# Exploring an antibody interface with an Actinomycetes toxin

The target is the toxin component of an Actinomycetes toxin-antitoxin system, possibly just one domain of it.

Target sequence: MRIYRSAFKHGVAEANIETAVASSHRRFRIGEDPVRWLYLGSDTAGRFLEIITIMGDDGGETVIHAMKARKQYLDPTSARRRKRK

Starting antibody Fv: VH: DVQLQESGPSLVKPSQTLSLTCSVTGDSDTSRSWSWIRKFPGNRLEYMGYVFSSMYAMYNPSLKSRISITRDTSKNQYYLDLNSVTTEDTATYYCANSNLRYWGQGTLVTVSA VL: DIVLTQSPATLSVTPGNSVSLSCRASQSVEKAVHWYQQKSHESPRLLIKAKNKPASGIPSRFSGSGSGTDFTLSINSVETEDFGMYFCQQNIFTVPTFGGGTKLEIK

The site spans the target's strands and adjoining loops. Initially, CDR-H2 of VH lies against target I30, L38, E50 and Y73, while CDR-L1 and CDR-L3 of VL meet target Y4, R36, D57 and the E32–P34 loop.

All structures and binding outcomes here are computational estimates, not measurements. Residues are numbered sequentially along each chain. Each design modifies the incumbent, meaning the best design so far.

## VL F93→G

Q: What follows from removing this CDR-L3 ring with VL F93→G?

A: Predicted binding is improved, and this design becomes the incumbent. Glycine gives up packing against target Y4 and S6 but keeps the backbone hydrogen bond to target R36. Meanwhile, VH Y50 settles against target I30, so a small adjustment across the interface may outweigh the missing ring.

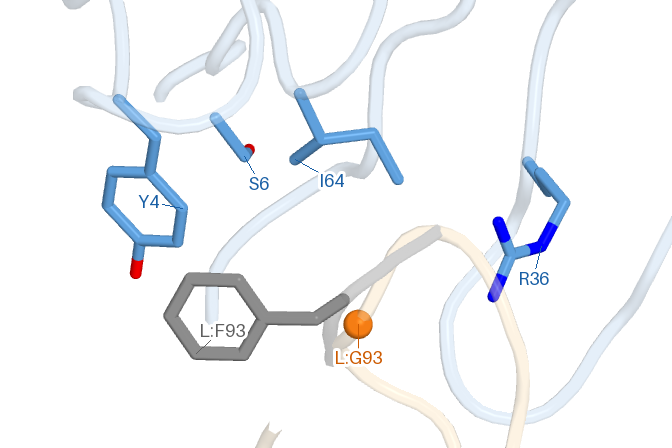
VL F93→G near target Y4, S6, R36 and I64, with the old residue gray, the new one orange and the target blue. In every panel, a dashed line is a polar contact in that particular model; the discussion ignores those that don't recur across predictions.

## VH M55→D, Y56→G; VL I92→V, T94→I

Q: How do VH M55→D and Y56→G fare alongside VL I92→V and T94→I?

A: Predicted binding is weaker, so the incumbent stays. VH position 55 leaves target F28, and removing the tyrosine sacrifices packing around target L38, I52 and Y73, plus a hydrogen bond to target E50. VL V92 still meets target I54, VL I94 trades hydrogen bonds for packing, and the pose shifts. Uncovering the hydrophobic patch is a plausible cause, though no change is isolated.

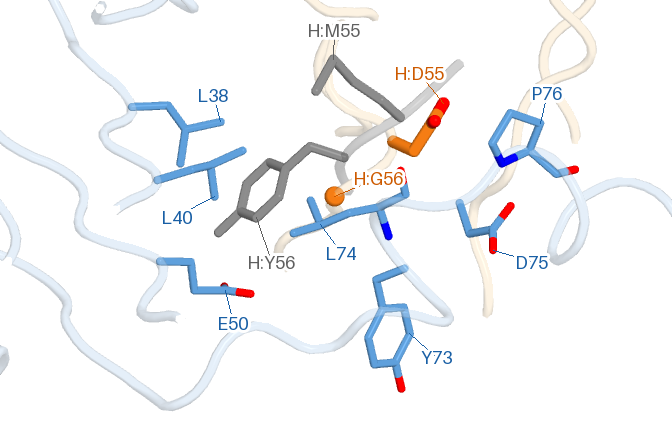
VH Y56→G and M55→D with target L38, L40, E50 and Y73.

## VH S33→A, S98→P; VL K31→N, K49→G

Q: What happens when VH S33→A and S98→P join VL K31→N and K49→G?

A: Predicted binding is greatly reduced, and the changes are dropped. In the incumbent, VH S33 hydrogen-bonds to the target I30 backbone and VH S98 to target E32, while VL K31 rests against target D57 and VL K49 grazes target D33. The new design cannot be placed reliably. Losing hydroxyls and positive charges beside acidic loops may contribute.

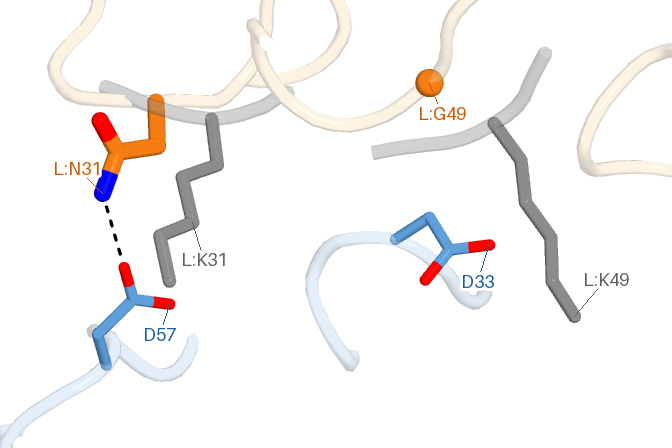
VL K31→N and K49→G with target D33 and D57.

## VH S54→V, A57→H; VL H34→N, G93→D

Q: Where does combining VH S54→V and A57→H with VL H34→N and G93→D lead?

A: It gives a poorer predicted binder, and the incumbent holds. VL D93 gains a hydrogen bond to target S6 and a salt bridge to target K9, and VH H57 makes backbone hydrogen bonds to target R70 and Y73. However, VH V54 finds no lasting partner, VL N34 loses histidine's hold on target D33, and the pose moves. New polar contacts need not repay those displaced.

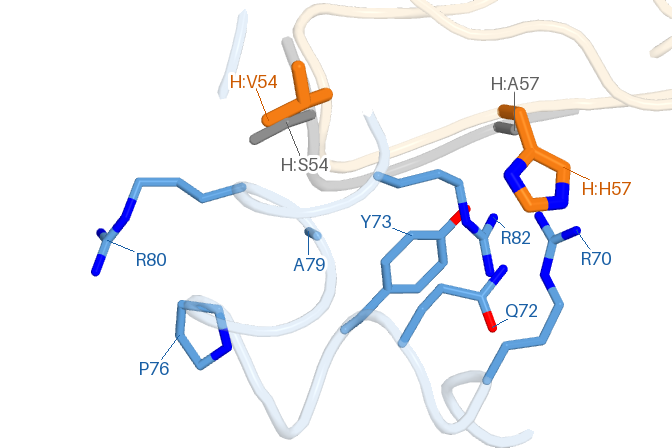
VH A57→H and S54→V with target R70, Y73 and A79.

## VH T30→S

Q: Does trimming a methyl group from CDR-H1 through VH T30→S matter?

A: Predicted binding is essentially unchanged, and threonine stays. Neither residue consistently touches the target, which probably explains the indifference.

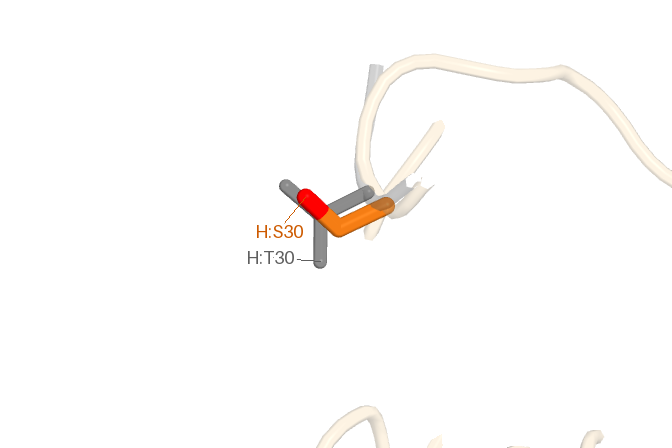
VH T30→S, with no target residue near enough to draw.

## VL G93→N

Q: What does adding an amide side chain with VL G93→N do?

A: The modelled interaction gets much weaker, so glycine remains. The backbone hydrogen bond to target R36 survives, but nearby VL N91 loses its hydrogen bonds to target R36 and the target E32 backbone. Asparagine may disturb how its neighbours in the loop sit.

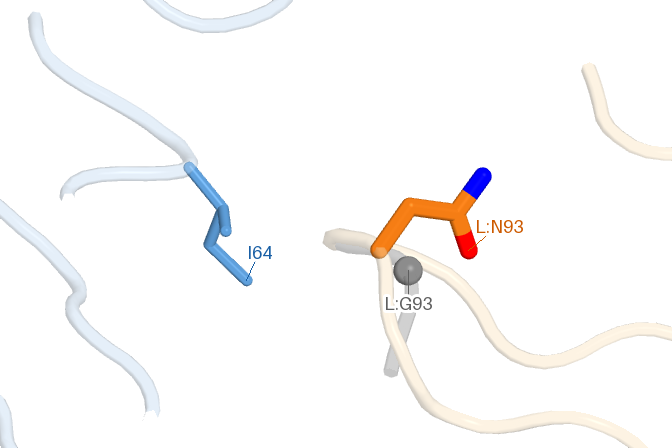
VL G93→N beside target I64.

## VH Y59→R

Q: How does CDR-H2 respond to VH Y59→R?

A: Predicted binding is reduced, and the change is not kept. The tyrosine has no persistent target contact, whereas arginine brings positive charge close to target R70. VH M58 also leaves target H65, although VL A32 reaches target P34. Charge repulsion is a likely cost.

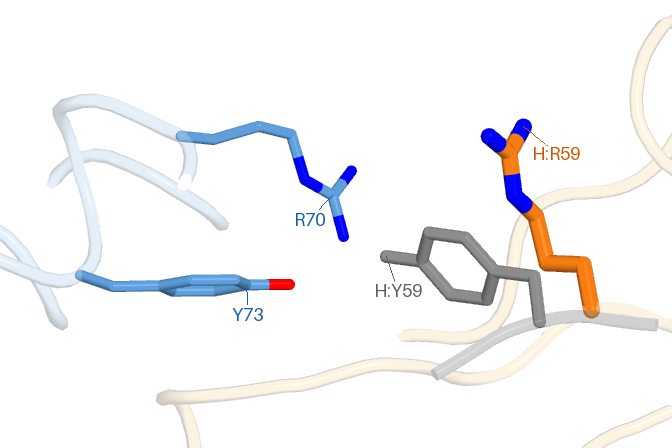
VH Y59→R with target R70 and Y73.

## VH Y50→E; VL K49→R, N91→G, G93→L

Q: What comes of VH Y50→E together with VL K49→R, N91→G and G93→L?

A: This is a far poorer predicted binder, and the incumbent stands. The changes remove the VH Y50 ring from target I30 and the side chain of VL N91, a residue that engages the target's E32–P34 loop and R36. Either loss could matter, but no dependable pose emerges and the effects cannot be separated.

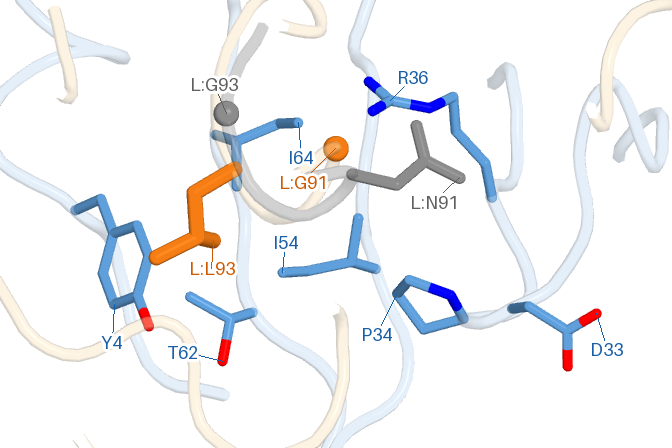
VL N91→G and G93→L, overlaid on the incumbent's pose, with target Y4, D33, P34, R36 and I64.

## VH M55→W; VL G93→S

Q: What is the effect of pairing VH M55→W with VL G93→S?

A: Predicted binding is stronger, and both changes enter the incumbent. Where methionine meets target F28, tryptophan also covers target L38, L40 and Y73, though VH Y56 loses touch with target I52. VL S93 preserves the backbone bond to target R36. A broad ring on a hydrophobic patch is the likelier explanation, but serine may contribute.

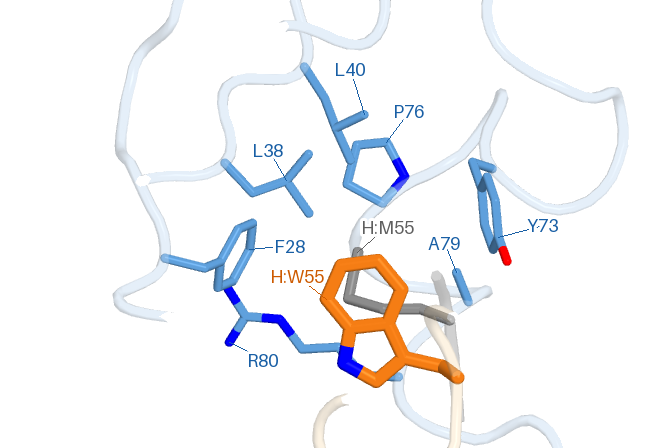
VH M55→W with target F28, L38, L40 and Y73.

## VH S98→D; VL K31→R, A32→F, S93→F

Q: How does VH S98→D fare with VL K31→R, A32→F and S93→F?

A: The modelled interaction gets stronger, and all four changes carry forward. VL F32 extends alanine's contact with target P34 to target D33 and G56, and VL R31 maintains the salt bridge to target D57. The restored VL F93 lies against target Y4 and I64, while VH D98 loses serine's faint contact with target E32. Added aromatic packing may explain the gain, although the earlier benefit of removing VL F93 cautions against crediting that ring.

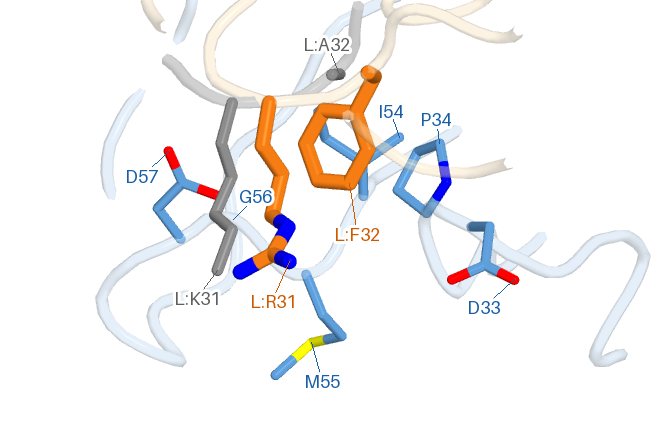
VL A32→F and K31→R with target D33, P34, G56 and D57.

## VH S33→L

Q: What does a larger, nonpolar CDR-H1 residue bring in VH S33→L?

A: Predicted binding stays about level, so serine is retained. Both residues merely brush target I30, suggesting that the extra bulk buries little surface.

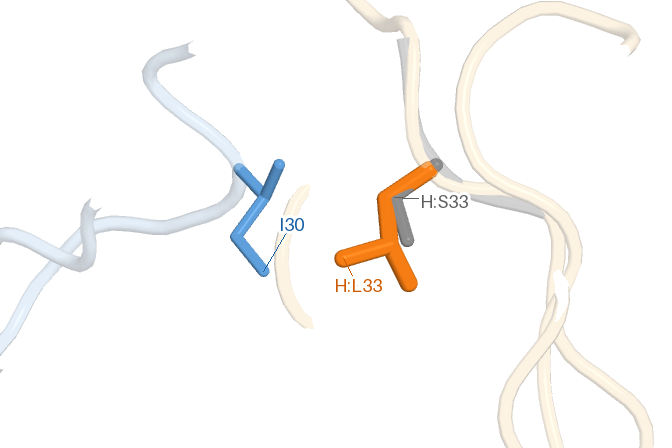
VH S33→L beside target I30.

## VH Y56→R

Q: What happens when VH Y56→R exchanges a ring for a positive charge?

A: Predicted binding is much weaker, and tyrosine stays. It nestles against target L38 and Y73 while hydrogen-bonding to target E50. Arginine could in principle pair with that glutamate, but no reliable bound arrangement is found. The site appears to prefer a ring with a polar tip.

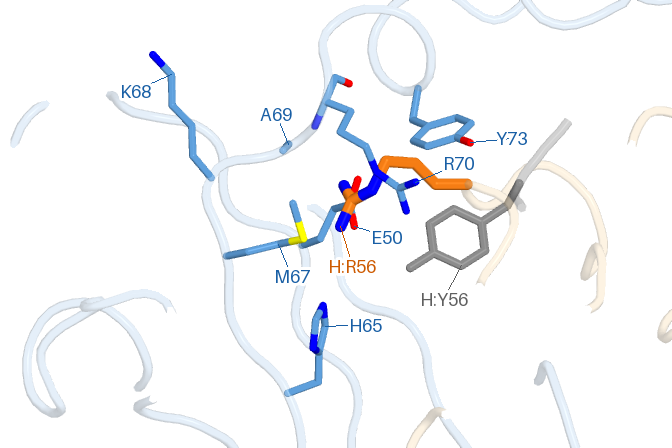
VH Y56→R, overlaid on the incumbent's pose, with target E50, H65, R70 and Y73.

## VH S54→T

Q: Does adding a methyl group to CDR-H2 through VH S54→T matter?

A: Predicted binding is practically unchanged, and the incumbent remains. Neither residue holds a lasting target contact, despite sitting next to VH W55.

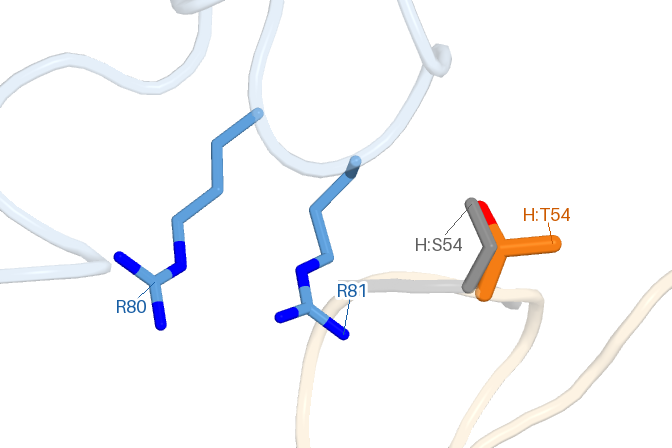
VH S54→T with target R80 and R81.

## VH F52→H

Q: How does swapping one ring for another with VH F52→H turn out?

A: Predicted binding is sharply reduced, so phenylalanine is kept. It spans target F28, R29 and I30, whereas histidine retains I30 and hydrogen-bonds to the R29 backbone but leaves F28. VH Y56 also loses target E50, suggesting that the smaller, more polar ring unsettles the wider loop.

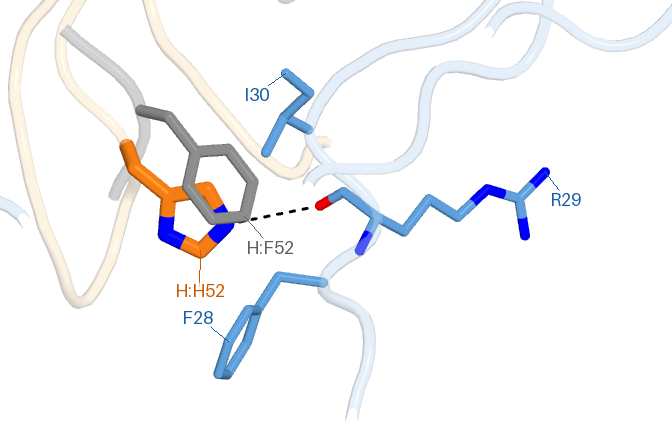
VH F52→H with target F28, R29 and I30.

## VH F52→L, Y56→H

Q: What results from making VH F52→L and Y56→H together?

A: The design is a much poorer predicted binder and is set aside. Leucine still meets target F28 and I30 but not R29, and histidine keeps only target Y73. The pose shifts, and VH W55 parts from target F28, L38 and L40. These CDR-H2 rings may therefore support one another.

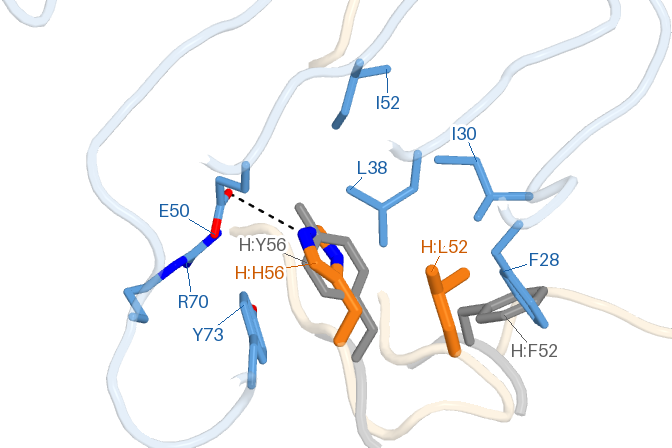
VH Y56→H and F52→L with target F28, I30, L38, E50 and Y73.

## VH M55→W, S98→D; VL K31→R, A32→F

The best design overall carries these four net changes, with VL position 93 back at phenylalanine. Its predicted binding is far stronger than the starting antibody's, and its interface is modelled with confidence.

Final sequence: VH: DVQLQESGPSLVKPSQTLSLTCSVTGDSDTSRSWSWIRKFPGNRLEYMGYVFSSWYAMYNPSLKSRISITRDTSKNQYYLDLNSVTTEDTATYYCANDNLRYWGQGTLVTVSA VL: DIVLTQSPATLSVTPGNSVSLSCRASQSVERFVHWYQQKSHESPRLLIKAKNKPASGIPSRFSGSGSGTDFTLSINSVETEDFGMYFCQQNIFTVPTFGGGTKLEIK

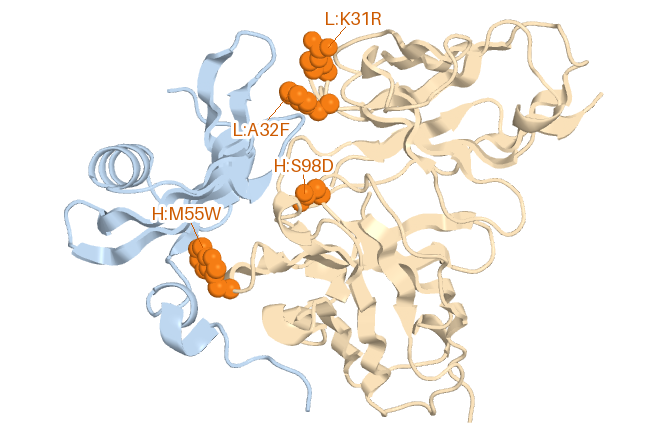
The whole final complex, with the target pale blue, the binder pale orange and side chains that differ from the start as orange spheres.

On VH, the predictions favor an aromatic CDR-H2: F52 along target F28–I30, W55 over target F28, L38, L40 and Y73, and Y56 combining packing with a hydrogen bond to target E50.

On VL, they favor polar partners for the acidic loops, with H34 and N91 hydrogen-bonding to the target D33 backbone and a positive residue at position 31 facing target D57. A ring at VL 32 covers target P34, though its benefit is seen only in combination. VL 93 supplies a backbone bond to target R36, and its preferred side chain seems to depend on context.

The predictions argue against smaller or charged replacements for VH F52 and Y56, arginine at VH 59 near target R70, and asparagine at VL 93. Conservative changes at VH 30 and 54, which lack steady target contacts, make little predicted difference.